Tuning a nanobody against a putative Se/S carrier protein-like domain

This site posed a problem of mixed chemistry: a binder had to cover exposed nonpolar side chains on a helix and the neighbouring strands while accommodating the polar and charged groups beside them. The target was a putative Se/S carrier protein-like domain-containing protein from Eubacteriales, and the sequence used may be one domain of it.

Target sequence: MQDREYIATFNSTHHALTFERAAKNCNLKIIIMPVPRSIKASCGLAIKFSEDALDDIKSLINEKNLNYSGLYKIEDSNGKKDYIKMLQI

Starting nanobody: EVQLVESGGGLVQPGGSLTLSCAASGSTDGIPVMAWYRQAPGKKRELVAGIDESGIAYYMDSVKGRFTISRDNAKNSVYLQMNSLRAEDTAVYYCAALQIYEDVVIRYWGQGTLVTVSS

Co-folded model of the target and the binder:
Amino acid sequence: MQDREYIATFNSTHHALTFERAAKNCNLKIIIMPVPRSIKASCGLAIKFSEDALDDIKSLINEKNLNYSGLYKIEDSNGKKDYIKMLQI
Amino acid sequence: EVQLVESGGGLVQPGGSLTLSCAASGSTDGIPVMAWYRQAPGKKRELVAGIDESGIAYYMDSVKGRFTISRDNAKNSVYLQMNSLRAEDTAVYYCAALQIYEDVVIRYWGQGTLVTVSS
């Protein structure tokens, strides 16, 4: 089964860096990256992570009251990526 | 290809002040964030303060009101003014820069500068 990937977006670099630090402190595998061009966000930084970190990321967001502006799942079809905004986490 | 050089660390008494400086050189286009991290013995490296290209700053709670980060975009430099220093601020301080290059973020680290707060 192929692992699905997710992207968190932010309103500021402060929120992105705080989110990244919290995840790394819990040894969660994340990648900071530029926001994909198809996603409109105030901050140009985003955080990508895989399905195996999703539940831990959700728990961390609630535990630390982390600020983010959106959460997207990545759908890859024939080399074309779609970003599907997740409703309520 | 960004190189970061820190300076300004040293020994200081509690209540004292230091200013840390970090200059970025090389291919320095597209650096949305510069930041200071620190690592105390036996602890994980932690974000102390960050600043974006527009001058918007962020601080960890324990340094708010005591530390000030500033950025000179023309010199590609970042500064950390540390006032009212405490023993708990003793750490190696690292400059960091995040560069956006060809759809990736590359993080650069300086070699670190030691700050010791001790009587």

Every structure and outcome here came from a computed prediction of the interface, and none was measured. Residues are numbered sequentially along each chain, without an antibody numbering scheme. Each round made swaps in the template, meaning the best design so far, and was judged against it.

Round 1. V105F replaced a CDR3 valine that lay against the target's strand residues Ile32, Met33 and Pro34. The variant ranked far worse and was dropped. It could not be placed on the target with confidence, so crowding by the larger ring was only a plausible explanation.

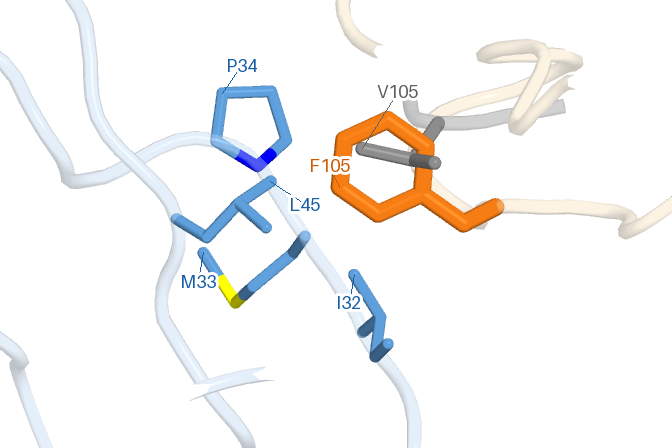
V105F beside target Ile32, Met33, Pro34 and Leu45, with the old side chain in gray, the new one in orange and target residues in blue. Only one of the repeated predictions is pictured each time, with dashes for its possible hydrogen bonds; a bond that most other predictions lack is treated as absent in the text.

Round 2. V105I added a single carbon to the same valine over target Ile32, Met33 and Pro34. Predicted binding was reduced, and valine stayed. Again no reliable pose emerged. Since isoleucine keeps valine's branching and nonpolar character, the loss suggested a tight limit on size.

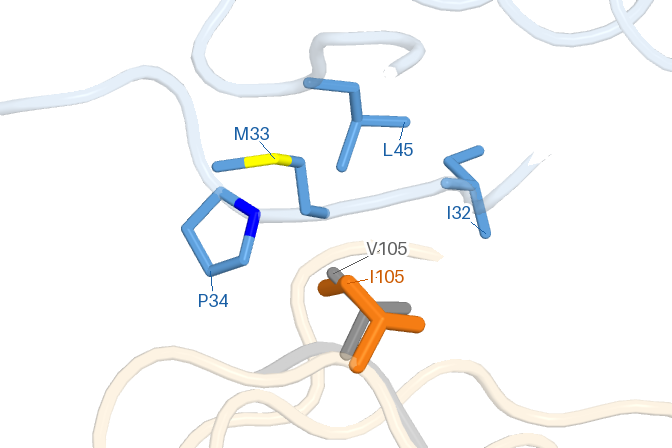
V105I with target Ile32, Met33, Pro34 and Leu45.

Round 3. I100L+R107N changed two CDR3 residues. Ile100 had touched target Pro34 and Leu45, while Arg107 had formed a salt bridge with target Glu20, close to the like charge of Lys24. The pair brought a large predicted loss and was discarded. The binding geometry became uncertain, and the effect of reshaping position 100 could not be separated from that of removing the charge.

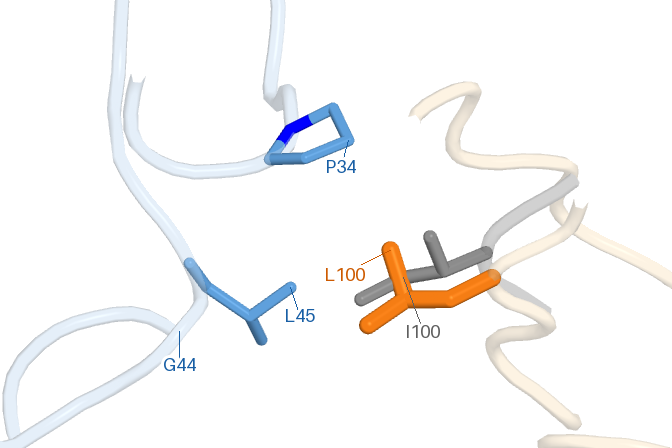
I100L, with the variant laid onto the earlier design's pose, near target Pro34, Gly44 and Leu45.

Round 4. I100F put an aromatic ring in place of the isoleucine resting on target Pro34 and Leu45. Predicted binding was essentially unchanged, so the template kept isoleucine. Phe100 held both contacts and reached target Gly44, and binder Leu98 met target Leu45. The position apparently had room for more bulk but drew no benefit from it.

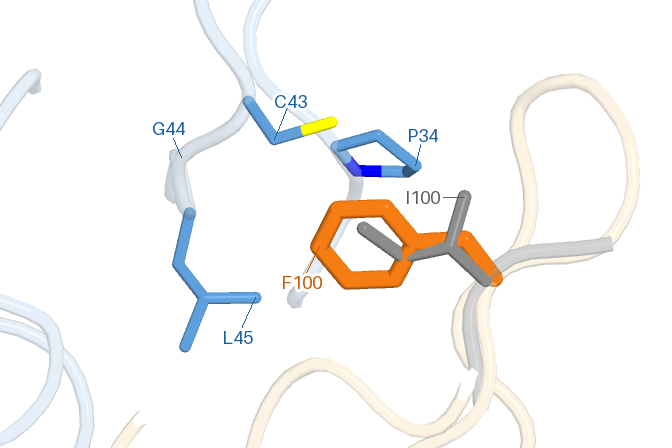
I100F alongside target Pro34, Cys43, Gly44 and Leu45.

Round 5. V105Y exchanged the valine covering target Ile32, Met33 and Pro34 for tyrosine. This ranked far worse, and the template stood. There was no dependable pose to inspect, but the result fitted the size limit suggested by phenylalanine and isoleucine.

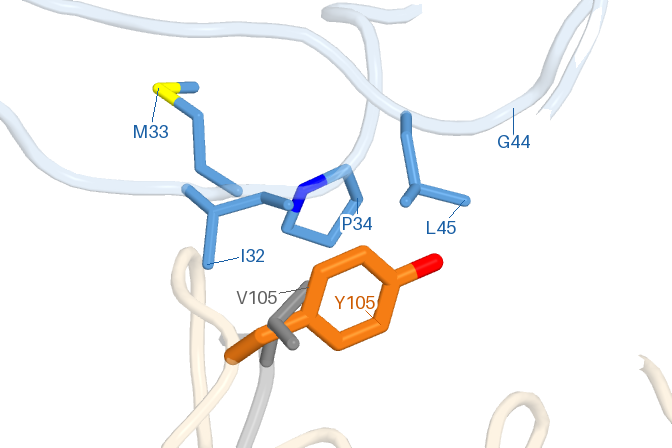
V105Y with target Ile32, Met33, Pro34, Gly44 and Leu45.

Round 6. Y58F removed the hydroxyl from a CDR2 tyrosine that leaned on His14 in the target helix. The predicted gain was large, and this variant became the template. Phe58 touched target Leu17 as well as His14, while binder Asp52 lost its contact with target Thr13. A hydroxyl is costly to bury without a partner, so the plain ring probably settled more easily against the helix.

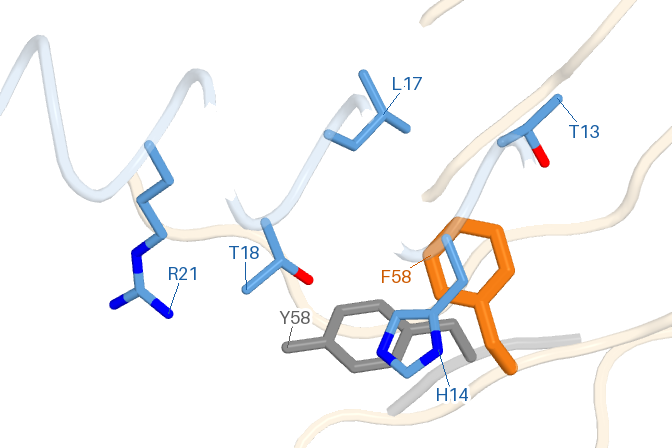
Y58F beside target Thr13, His14, Leu17, Thr18 and Arg21.

Round 7. I100V shortened the isoleucine that spanned target Pro34 and Leu45. The variant ranked worse and was set aside. Val100 reached only Pro34. Taken with the tolerated phenylalanine, this suggested that the side chain needed enough length to cover Leu45 in this template.

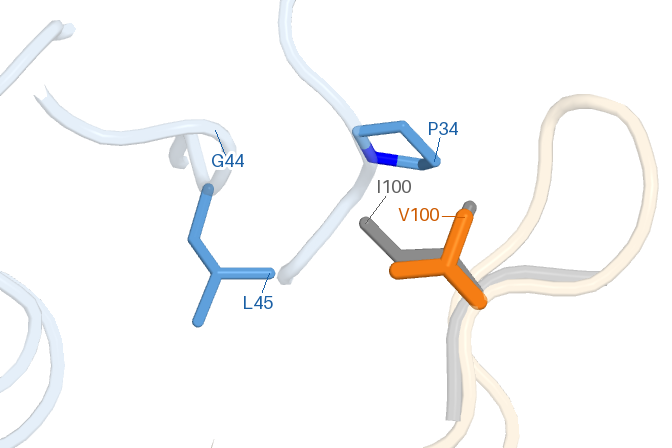
I100V near target Pro34, Gly44 and Leu45.

Round 8. F58R placed a long, charged side chain where the ring had covered target His14 and Leu17. Predicted binding was sharply reduced, and Phe58 stayed. Arg58 kept only the His14 contact. The binder's framework residues Lys44 and Arg45 gained hydrogen bonds to target Asn25, but these apparently could not offset the lost nonpolar packing on Leu17.

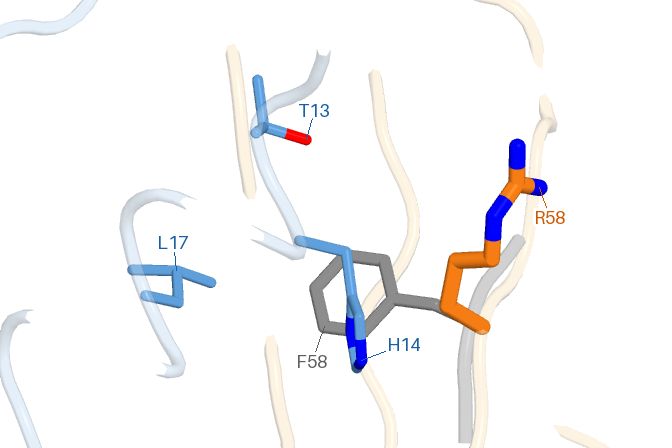
F58R with target Thr13, His14 and Leu17.

Round 9. F58Q substituted a neutral amide for the same ring over target His14 and Leu17. The result was a predicted loss, leaving the template as it was. Gln58 touched His14 and hydrogen-bonded to target Ser12, while binder Lys44 engaged target Asn25 and binder Leu47 met His14. Position 58 had again let go of Leu17, which likely cost more than the new contacts returned.

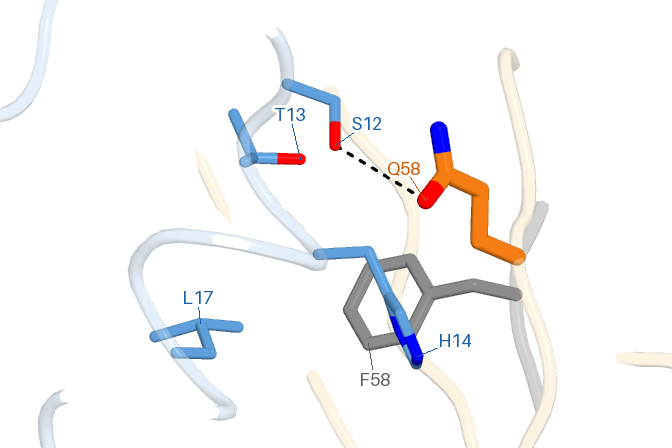
F58Q with target Ser12, Thr13, His14 and Leu17.

Round 10. Y101L replaced a CDR3 tyrosine that had no persistent contact with the target. The variant ranked about level with the template and was not adopted. Leucine found no lasting partner either, consistent with a position outside the interface.

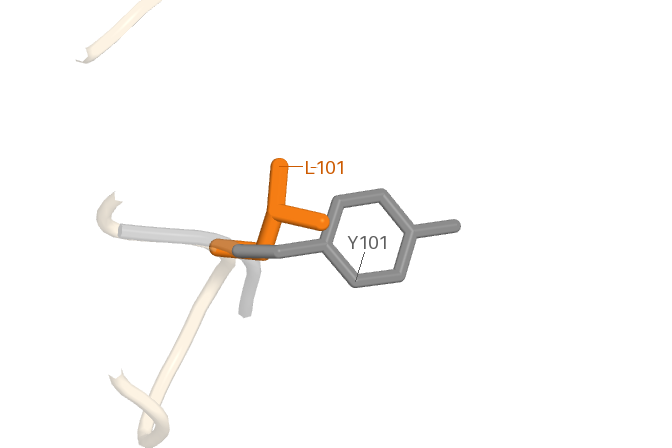
Y101L, with no target residue close enough to be drawn.

Round 11. V33Q+L98M altered CDR1 Val33, which in this template sat on target Thr13 and Leu17, and CDR3 Leu98, which grazed target Leu17, Ile32 and Leu45. A large predicted loss followed, and neither swap was kept. The complex was too uncertain to read contacts from. A longer, polar side chain may have suited Leu17 poorly, but the methionine could also have been responsible.

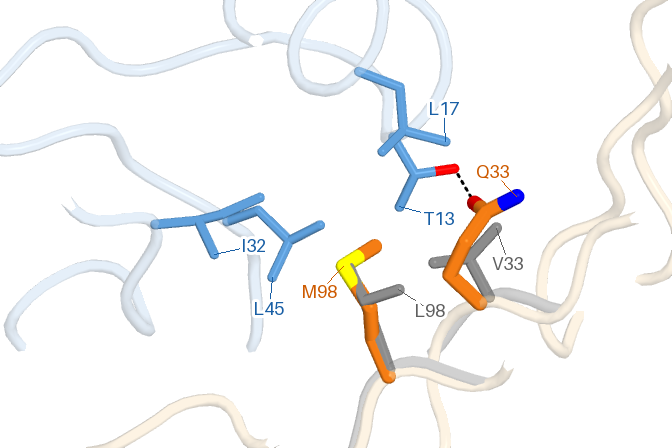
V33Q+L98M among target Thr13, Leu17, Ile32 and Leu45.

Round 12. P32Y exchanged a CDR1 proline that touched target Leu45 for tyrosine. Predicted binding improved, and the swap was carried forward. Tyr32 also lay against Leu45, while binder Ile100 gave up its own contact there. In the framework, Lys44 came against target Asn25 and the Arg45 backbone hydrogen-bonded to it. The broader ring may have taken over the covering of Leu45 and let the nanobody sit a little differently.

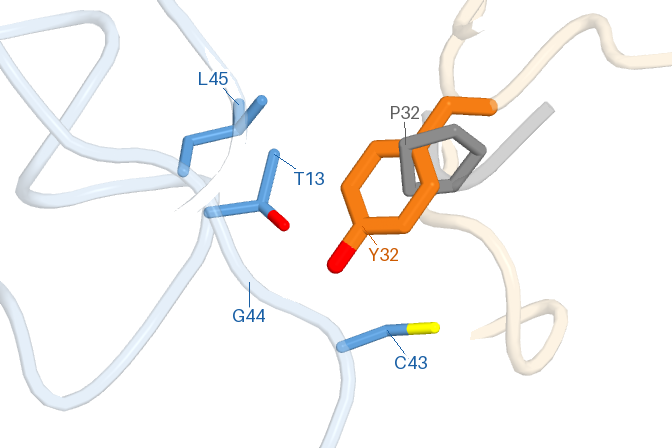
P32Y beside target Thr13, Cys43, Gly44 and Leu45.

Round 13. V104T+V105Y changed adjacent CDR3 valines, the first only brushing target Pro34 and the second seated on Ile32, Met33 and Pro34. The pair ranked far worse, so both valines remained. Thr104 made no stable contact, and Tyr105 touched target Ile32, Pro34 and Leu45 but no longer Met33. Tyrosine was the likelier cause given round 5, although the threonine was never tested alone.

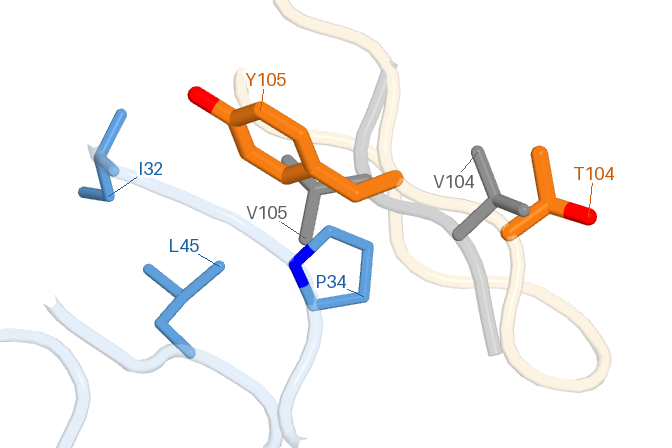
V104T+V105Y, with the old binder laid onto the new pose, near target Ile32, Pro34 and Leu45.

Round 14. F58T put a small polar residue in place of the ring, which by now covered target Thr13, His14 and Leu17. Predicted binding was greatly reduced, and the swap was rejected. Thr58 touched and hydrogen-bonded to His14 alone, and binder Val33 also lost Leu17. As with glutamine, a hydrogen bond seemed a poor trade for coverage of the helix.

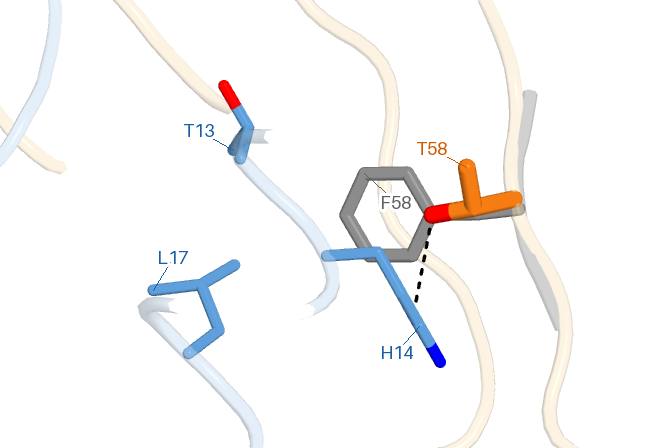
F58T alongside target Thr13, His14 and Leu17.

Round 15. F58M replaced the ring on target Thr13, His14 and Leu17 with a flexible nonpolar chain. It ranked far worse, and the template kept phenylalanine. With no trustworthy pose, contacts could not explain the loss. Hydrophobicity alone seemed insufficient, which pointed to a need for the ring's flat, rigid shape.

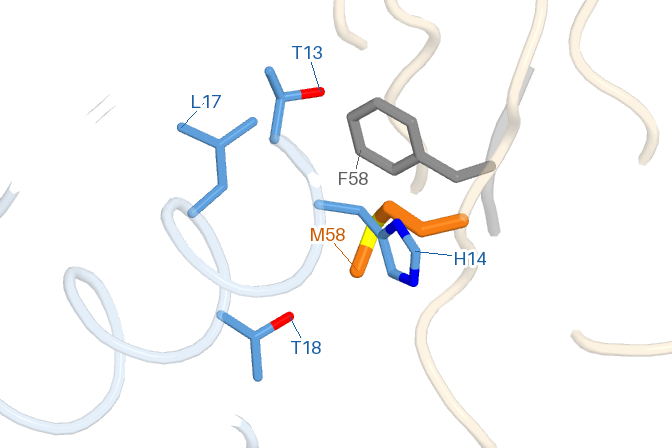
F58M with target Thr13, His14, Leu17 and Thr18.

Round 16. D52E+R107H lengthened CDR2 Asp52, which was back in contact with target Thr13, and replaced Arg107, which paired with target Glu20 near Lys24. Together they gave a predicted gain and entered the template. Glu52 kept the Thr13 contact and added a hydrogen bond to it, while His107 hydrogen-bonded to Glu20. Glutamate's longer reach may have helped, as may a mostly neutral histidine easing repulsion from Lys24, but neither swap was isolated.

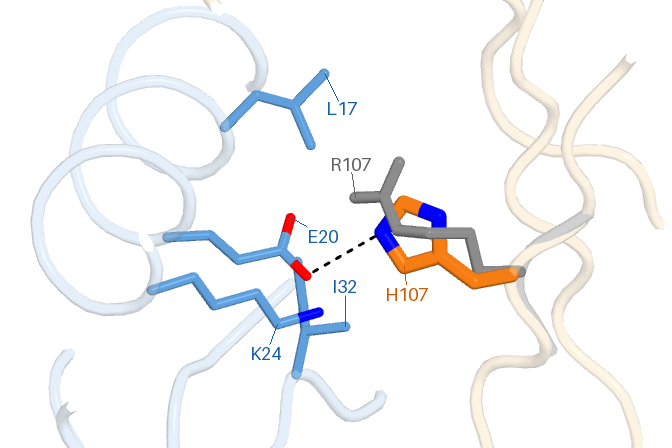
R107H beside target Leu17, Glu20, Lys24 and Ile32.

Round 17. F58Y restored the hydroxyl to the ring lying across target Thr13, His14 and Leu17. The variant ranked worse, and Phe58 was retained. Tyr58 touched the same residues, but binder Val33 lost its contact with Leu17. In keeping with round 6, the hydroxyl probably carried a burial cost or disturbed the neighbouring packing.

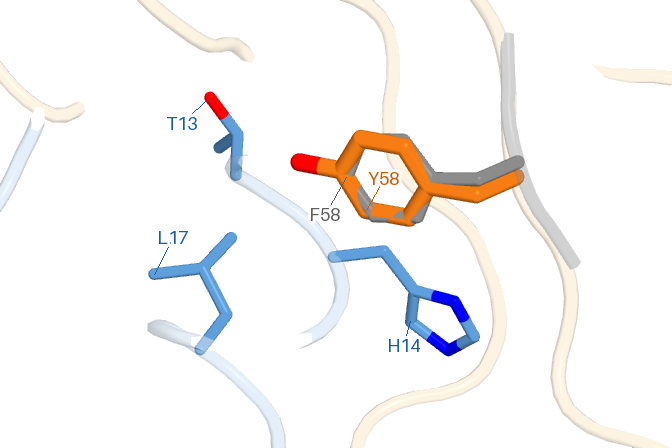
F58Y with target Thr13, His14 and Leu17.

The best design overall was the template from round 16, which carried P32Y+D52E+Y58F+R107H. It ranked far better than the starting nanobody, and its interface was predicted with confidence.

Final nanobody: EVQLVESGGGLVQPGGSLTLSCAASGSTDGIYVMAWYRQAPGKKRELVAGIEESGIAFYMDSVKGRFTISRDNAKNSVYLQMNSLRAEDTAVYYCAALQIYEDVVIHYWGQGTLVTVSS

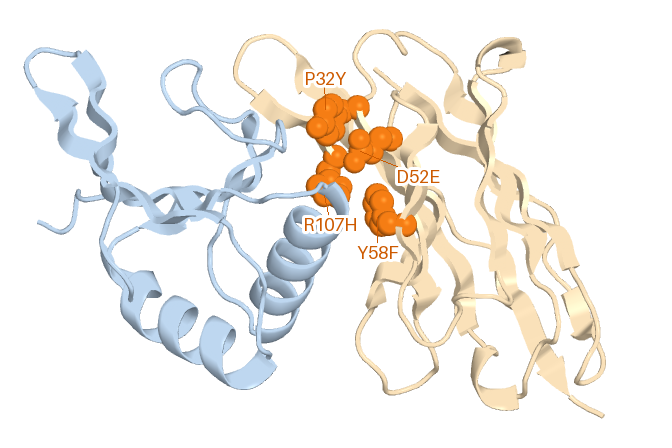
The whole final complex, with the target in pale blue, the binder in pale orange and the side chains that differ from the start as orange spheres.

On the target helix, the predictions favored nonpolar cover for Leu17, supplied by binder Val33, Leu47 and Phe58. Position 58 did best with a plain aromatic ring, since tyrosine, glutamine, arginine, threonine and methionine all ranked lower. Over the target strand from Ile32 to Pro34, they favored a compact valine at binder position 105, with isoleucine or phenylalanine at 100. At binder position 32 they preferred tyrosine to proline, and in the final model it covered target Leu45 and hydrogen-bonded to the Gly44 backbone.

Around that core, the favored design made polar contacts from binder Glu52 to target Thr13 and from binder His107 to target Glu20, two swaps supported only as a pair, and from framework Lys44 and Arg45 to target Asn25. The predictions argued against enlarging binder position 105, shortening position 100, or trading the ring at 58 for a polar side chain, even one that gained a hydrogen bond.